The target is the FAD assembly factor SdhE from Gammaproteobacteria: MDSIKRARLGWRCRRGMRELDVLLMRYMDRDYERADAAEQAAFETLLDFQDPEILDLLTGRLTAQDVRLQDVVERLLSND

The starting binder is a nanobody, numbered sequentially along its chain: QVQLQESGGGLVQAGGSLRLSCAASGTTSSINATGWYRQAPGKERELVASIYSSGTTLYADSVKGRFTISRDNAKNTVYLQMNSLKPEDTAVYYCAVRTRNPRNPFGYDYYWGQGTQVTVSS

Computed backbone of the complex, before any changes:
């Protein structure tokens, strides 16, 4: 992955909310480069959401219709 | 600066359908997301559905499978098709848009409609 692209994604992950920042940066460190292109695009789309929407996706109050977005949500919650 | 006009609310029997419309005017090219929210008496306002400029849609679990959010870009209008309505769906429904702030690419401005009443009788 292009180092400029990684830096830009890293900036988008830092939202100013500790719990959310930890999960988003963990995905970047653990999962992003290993994910297929569709999942990578879904993660980038999720970064466009409002913080309350991301939190509601994580708690199940909201559901994304795109199954690849739901795959990202499941990865974000996983402690493997 | 974006102005929103909501329409389509009303009284309907349980099991019925309504389509809400949210027409946007002004600097609409900056709109990143449009959402429908609802507030029942004595309850907090809650997000029902949102649609992003990418086409991505999100739904509250309580309306999943019954409501559909969509956009007509030519008309700058976002719709909420509400099917299989229940008395629990009774609320004032608000349209809101989020616009990118040109002075801060990570900042957003929000604009709200005045609300439209939806009443579902049993």
């Amino acid at each position: 992955m292009d180092s400029i692209k990684r830096a830009r994604l890293g900036w988008r992950c830092r939202r100013g909310m500790r719990e959310l920042d930890v999960l988003l940066m963990r995905y970047m460190d653990r999962d992003y480069e290993r994910a297929d292109a569709a999942e990578q695009a879904a993660f980038e789309t999720l970064l466009d959401f409002q913080d309350p929407e991301i939190l509601d996706l994580l708690t199940g109050r909201l559901t994304a219709q795109d199954v690849r977005l739901q795959d990202v949500v499941e990865r974000l919650l996983s402690n493997d | 600066q974006v102005q929103l006009q909501e329409s389509g609310g009303g009284l309907v029997q349980a099991g019925g359908s309504l389509r809400l419309s949210c027409a946007a005017s002004g600097t609409t090219s900056s709109i990143n997301a449009t959402g429908w929210y609802r507030q029942a008496p004595g309850k907090e306002r809650e997000l029902v559905a949102s649609i992003y400029s990418s086409g991505t849609t999100l739904y509250a679990d309580s309306v999943k499978g019954r409501f559909t959010i969509s956009r007509d870009n030519a008309k700058n209008t976002v719709y909420l098709q509400m099917n299989s309505l229940k008395p629990e769906d009774t609320a004032v429904y608000y349209c809101a848009v989020r616009t990118r702030n040109p002075r801060n690419p990570f900042g957003y401005d929000y604009y709200w409609g005045q609300g439209t009443q939806v009443t579902v009788s049993s």

All structures and effects on binding described here are computed estimates that have not been tested by experiment.

## Mutant 1: T57V/Y110H

The binder's Thr57, in CDR2, makes a backbone-to-backbone hydrogen bond with target Gln65. Its Tyr110, in CDR3, lies against target Gln50 and hydrogen-bonds to it. Predicted affinity for the target improves after T57V/Y110H, and this mutant becomes the working design.

Val57 keeps the backbone bond, while His110 finds no lasting contact. Elsewhere, binder Arg98 gains a salt bridge with target Glu53, binder Ser50 and Tyr52 loosen their contact with that glutamate, and binder Tyr59 stops resting on Gln65. Because the changes arrive together, neither can be given the credit.

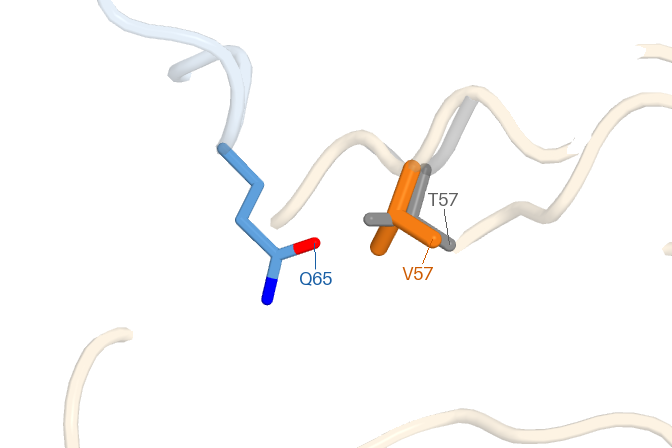
T57V beside target Gln65, with the old side chain in gray, the new one in orange and the target in blue. Throughout, dashed lines are the polar contacts of just the one model drawn; the discussion ignores those that don't recur across predictions.

## Mutant 2: L58Y

Binder Leu58, in CDR2, nestles among the target's Phe49, Glu53, Leu57 and Ala64. In the presence of L58Y, predicted binding appears greatly diminished.

The mutant cannot be placed on the target with confidence, so there are no reliable new contacts to read. A rigid ring with a polar tip probably fits poorly into this largely hydrophobic pocket. Leucine stays.

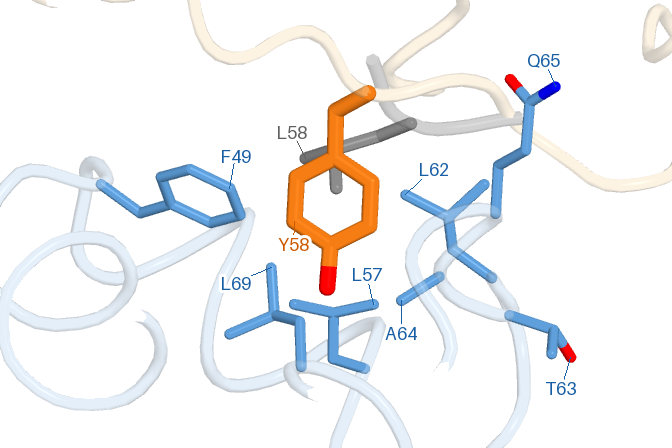
L58Y among target residues including Phe49, Leu57, Leu62 and Ala64.

## Mutant 3: V57Y

Binder Val57 holds target Gln65 through its backbone. If V57Y is made, the binder is expected to bind about equally well.

Tyr57 preserves the bond and also leans on Gln65, while binder Tyr52 settles back against target Glu53. The added contact brings no clear benefit, suggesting that the main chain does the important work at this position. The working design keeps valine.

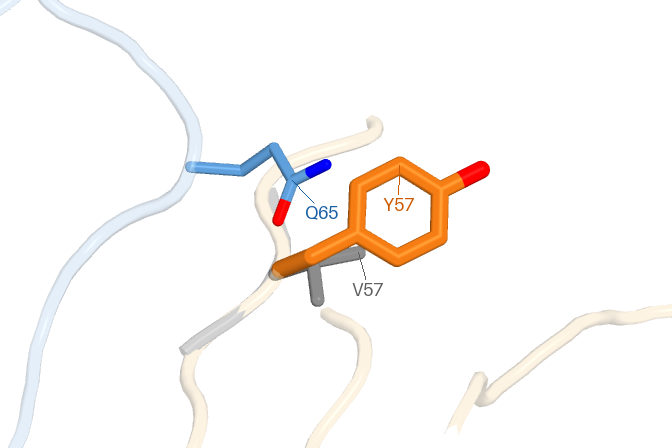
V57Y next to target Gln65.

## Mutant 4: Y59D

Binder Tyr59, in CDR2, pairs its backbone with that of Thr63 in a target strand. As far as predicted binding goes, Y59D is beneficial, and it is carried forward.

Asp59 retains the pairing and adds a hydrogen bond to target Gln65. Binder Tyr52 regains its close contact with target Glu53, and binder Arg98 trades its Glu53 salt bridge for a bond to the backbone of target Asp48. Binder Lys64 leaves Thr63. A smaller, polar side chain may suit this polar stretch better than a ring, though the shifts elsewhere could also contribute.

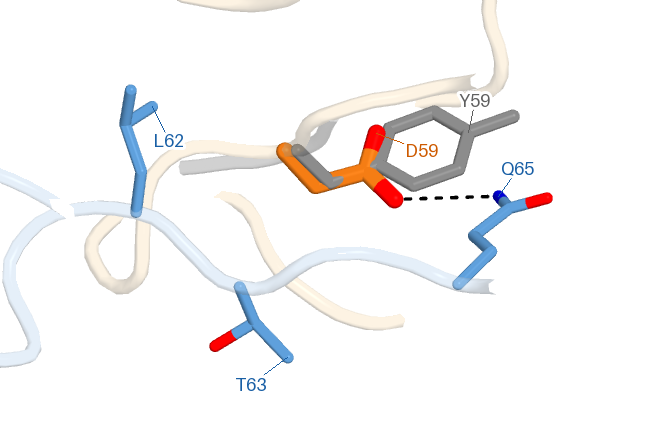
Y59D alongside target Leu62, Thr63 and Gln65.

## Mutant 5: Y52D

Binder Tyr52, in CDR2, rests against target Phe49 and Glu53 and hydrogen-bonds to the latter. Introduced into the working design, Y52D produces a large loss in predicted binding.

Asp52 only grazes target Thr45. Binder Thr56 loses Phe49, and binder Leu58 loses target Glu53 and Leu57. New contacts, from binder Tyr37 to Glu53 and from binder Arg98 and Tyr108 to target Asp48, do not compensate. Removing the ring probably undermines both its own contacts and those of its neighbors, so tyrosine is retained.

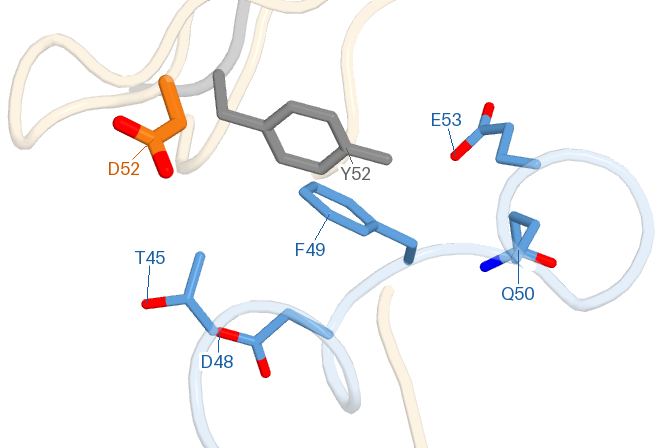
Y52D with target Thr45, Asp48, Phe49, Gln50 and Glu53.

## Mutant 6: D59N

Binder Asp59 bonds to the backbone of target Thr63 and also to target Gln65. Computed affinity after D59N is essentially unchanged.

Asn59 keeps the backbone pairing but drops the bond to Gln65. This suggests that neither that bond nor the negative charge is essential, and that the earlier gain may owe more to replacing the bulky tyrosine. Aspartate remains in the working design.

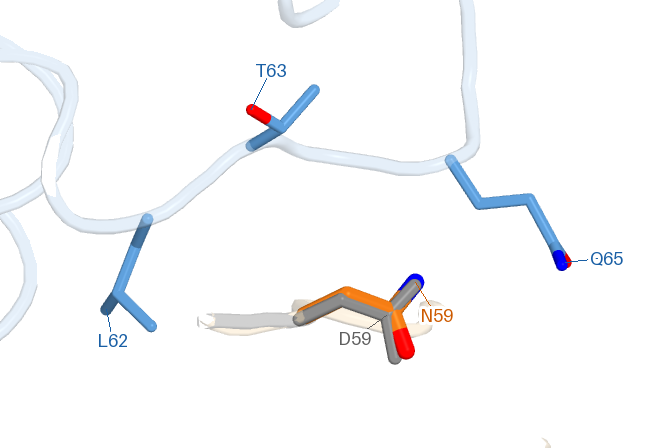
D59N near target Leu62, Thr63 and Gln65.

## Mutant 7: F106Y

Binder Phe106, in CDR3, has no persistent contact with the target. With F106Y present, modeled binding appears unaffected.

Tyr106 comes to lie against target Trp11. Aromatic rings often associate favorably, but this encounter seems too peripheral to matter, and the change is not kept.

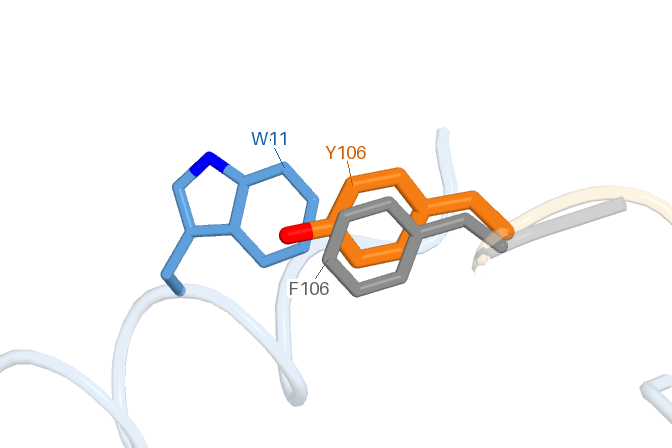
F106Y and target Trp11.

## Mutant 8: S50M/H110S

Binder Ser50, in CDR2, just brushes target Glu53, and binder His110 now lightly touches target Gln50. If S50M/H110S is made, the binder is predicted to bind worse.

Met50 engages Glu53 no more than serine does, and Ser110 has no regular partner. Binder Arg98 switches from the backbone of target Asp48 to a salt bridge with Glu53, while binder Tyr52 loses its snug fit against that residue. Methionine offers a carboxylate little, but either change could be responsible for the loss. Both are discarded.

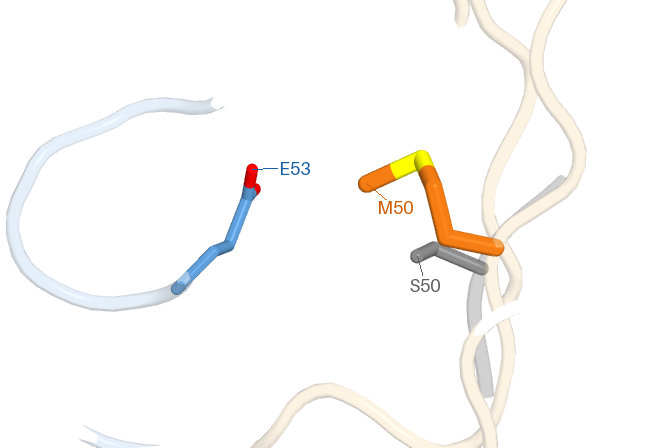
S50M facing target Glu53.

## Mutant 9: S50K

Binder Ser50 still makes only slight contact with target Glu53. For binding the target, S50K is predicted to be beneficial, and it joins the working design.

Lys50 lies along Glu53, forms a salt bridge with it and hydrogen-bonds to target Gln50. Binder Tyr52 no longer presses against Glu53, although their hydrogen bond survives. Lysine's reach and terminal amine probably let it satisfy polar groups that the short serine leaves largely unused.

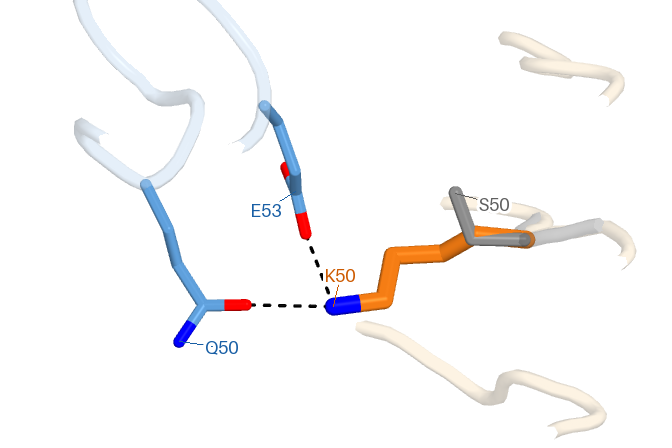
S50K with target Gln50 and Glu53.

## Mutant 10: K50R

Binder Lys50 now links target Gln50 and Glu53, with a hydrogen bond to the first and a salt bridge to the second. Placed in the working design, K50R produces a steep drop in predicted binding.

Arg50 makes the same contacts, so these do not explain the result. Its broad guanidinium group may be harder to accommodate than a compact amine. Positive charge alone is apparently not enough, and lysine stays.

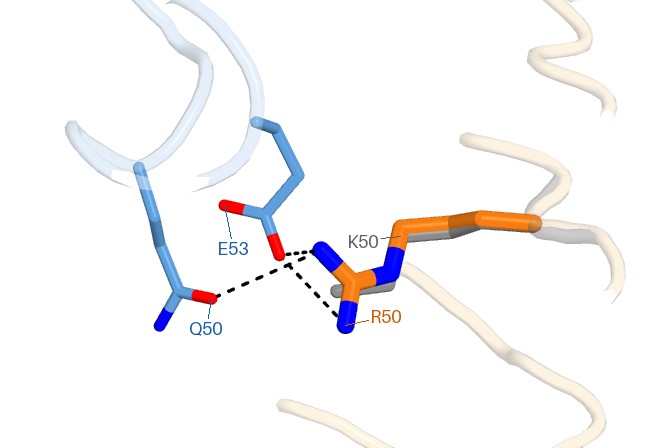
K50R beside target Gln50 and Glu53.

## Mutant 11: D59E/H110N

Binder Asp59 bonds to target Thr63 and Gln65, and in the present working design binder His110 hydrogen-bonds to target Gln50. Predicted affinity after D59E/H110N is about the same.

Glu59 keeps only the backbone pairing with Thr63, and Asn110 makes no sustained contact. Unless the changes offset each other, both lost hydrogen bonds seem dispensable, which agrees with D59N. Neither change is adopted.

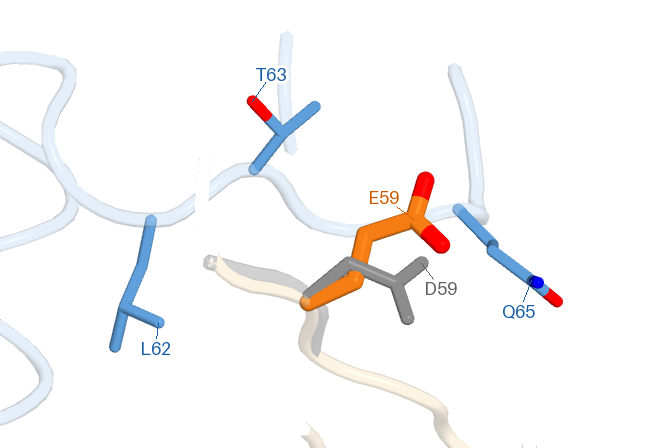
D59E by target Leu62, Thr63 and Gln65.

## Mutant 12: Y52N

Binder Tyr52 covers target Phe49 and hydrogen-bonds to target Glu53. In the presence of Y52N, computed binding appears sharply diminished.

Asn52 merely skims target Thr45 and Phe49. Binder Thr56 picks up Thr45, while binder Leu58 loses Glu53. Since neutral asparagine suffers much as aspartate does, the likely problem is the missing ring and its reach, rather than charge repulsion. Tyrosine is kept.

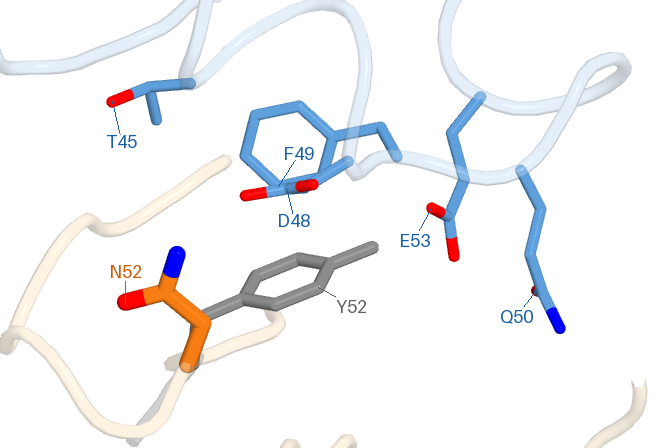
Y52N amid target Thr45, Asp48, Phe49, Gln50 and Glu53.

## Mutant 13: L58S

Binder Leu58 occupies the pocket lined by target Phe49, Glu53, Leu57 and Ala64. If L58S is made, the binder is expected to bind far worse.

No dependable binding arrangement emerges for this mutant. Small, polar serine would presumably leave the hydrophobic surface uncovered. Together with L58Y, this suggests that the pocket is selective about what fills it, and leucine remains.

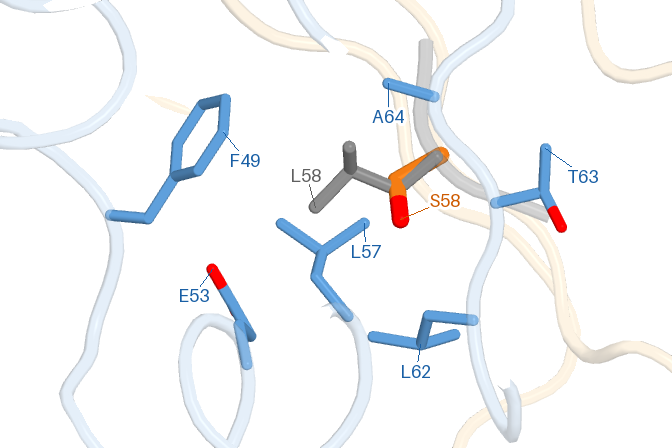
L58S, laid onto the earlier design's pose, with target residues including Phe49, Glu53, Leu57 and Ala64.

## Mutant 14: F106Y

This change returns in a working design that now carries Lys50, where binder Phe106 makes a glancing contact with target Trp11. As far as modeled binding goes, F106Y is neutral.

This time Tyr106 has no lasting contact with the target. The outcome is similar whether or not the tyrosine meets Trp11, which supports a minor role for that contact. Phenylalanine stays.

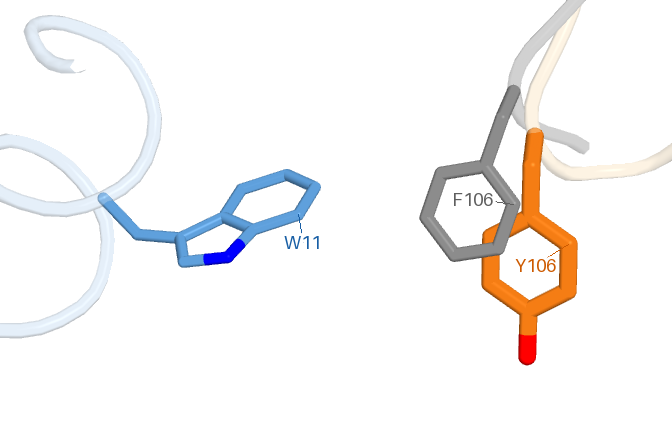
F106Y in the vicinity of target Trp11.

## Mutant 15: Y52A

Binder Tyr52 supplies a ring against target Phe49 and a hydrogen bond to target Glu53. Introducing Y52A into the working design produces a major loss in predicted binding.

Ala52 scarcely reaches Phe49. Binder Lys50 takes up contact with Phe49 but gives up its bond to target Gln50, binder Thr56 meets target Thr45, and binder Leu58 again loses Glu53. Acidic, neutral polar and small nonpolar replacements all fare poorly, so the tyrosine probably helps organize the surrounding interface. It is retained.

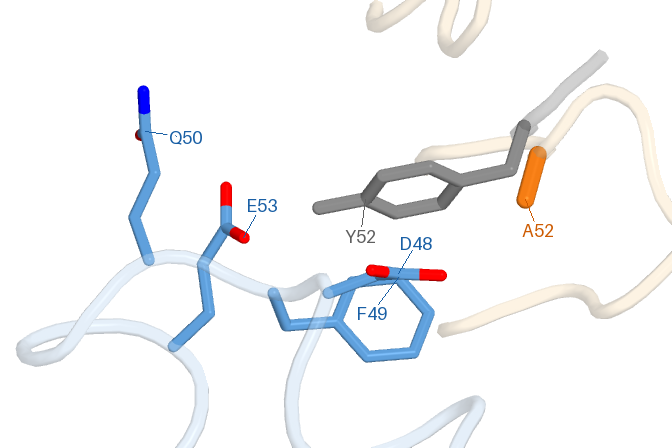
Y52A with target Asp48, Phe49, Gln50 and Glu53.

## Mutant 16: L58M

Binder Leu58 touches target Phe49 and Glu53 as well as Leu57 and Ala64. Predicted affinity after L58M is greatly reduced.

Met58 keeps Phe49 and Glu53 but loses target Leu57 and Ala64. Methionine is hydrophobic and similar in size, so the pocket seems to require leucine's branched shape too, a reading that also fits tyrosine and serine. The change is set aside.

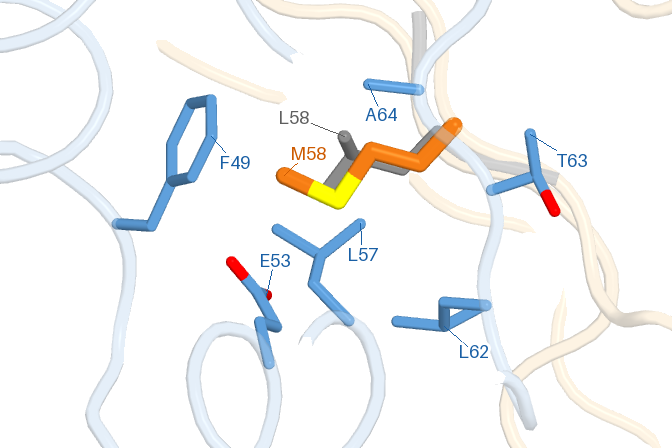
L58M surrounded by target residues including Phe49, Glu53, Leu57 and Ala64.

## Mutant 17: R98H

Binder Arg98, in CDR3, hydrogen-bonds to the backbone of target Asp48 and lies against target Gln50. With R98H in place, predicted binding appears largely unaffected.

His98 stays against Gln50 without the Asp48 bond. Binder Tyr108 gains contact with Gln50, while binder His110 loses its hydrogen bond there. CDR3 seems able to exchange contacts around this residue at little cost. The working design keeps arginine.

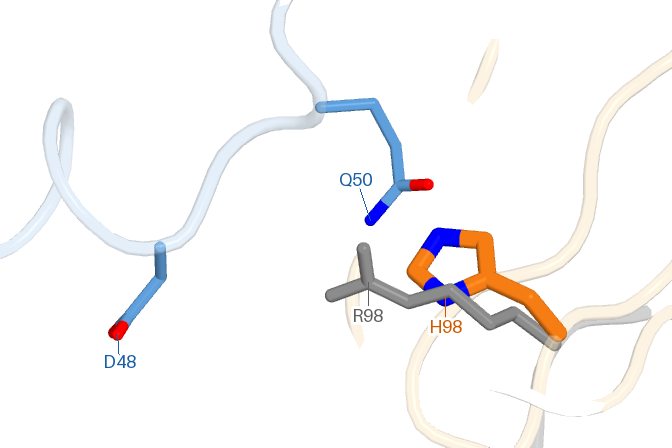
R98H near target Asp48 and Gln50.

## What the target wants from a binder

The best design is mutant 9, which carries S50K/T57V/Y59D/Y110H. Its interface is modeled with confidence, and it is predicted to bind far better than the starting nanobody.

Its sequence is: QVQLQESGGGLVQAGGSLRLSCAASGTTSSINATGWYRQAPGKERELVAKIYSSGTVLDADSVKGRFTISRDNAKNTVYLQMNSLKPEDTAVYYCAVRTRNPRNPFGYDHYWGQGTQVTVSS

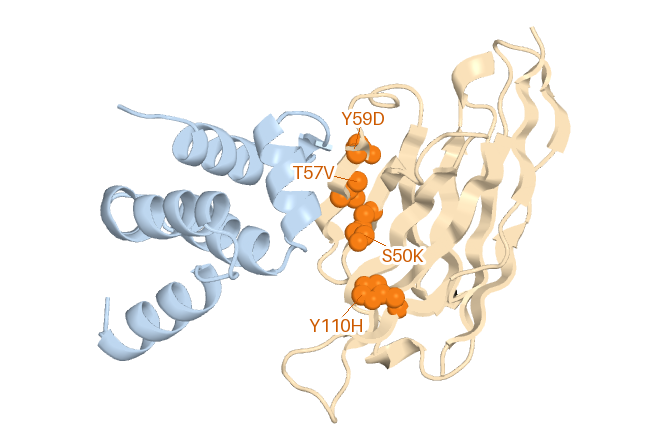
The final complex, with the target in pale blue, the binder in pale orange and the side chains that differ from the start as orange spheres.

The predictions favor an interface carried by CDR2 and centered on target Phe49 and Glu53. They favor leucine at binder position 58 to fill the pocket extending to target Leu57 and Ala64, tyrosine at 52 to cover Phe49 and bond to Glu53, and lysine at 50 to engage Glu53 and target Gln50.

Alongside this core, binder positions 57, 59 and 61 pair their backbones with target Gln65, Thr63 and Arg61, respectively. Side chains are freer where tested: valine and tyrosine are comparable at 57, while 59 favors aspartate or asparagine over tyrosine and appears to accept glutamate. In CDR3, arginine or histidine serves at 98, phenylalanine or tyrosine at 106, and no particular hydrogen bond from 110 seems required.

The predictions argue against shrinking binder Tyr52, against replacing Leu58 even with methionine, and against exchanging Lys50 for arginine. At these core positions, they favor a close fit of shape as well as suitable charge or hydrophobicity.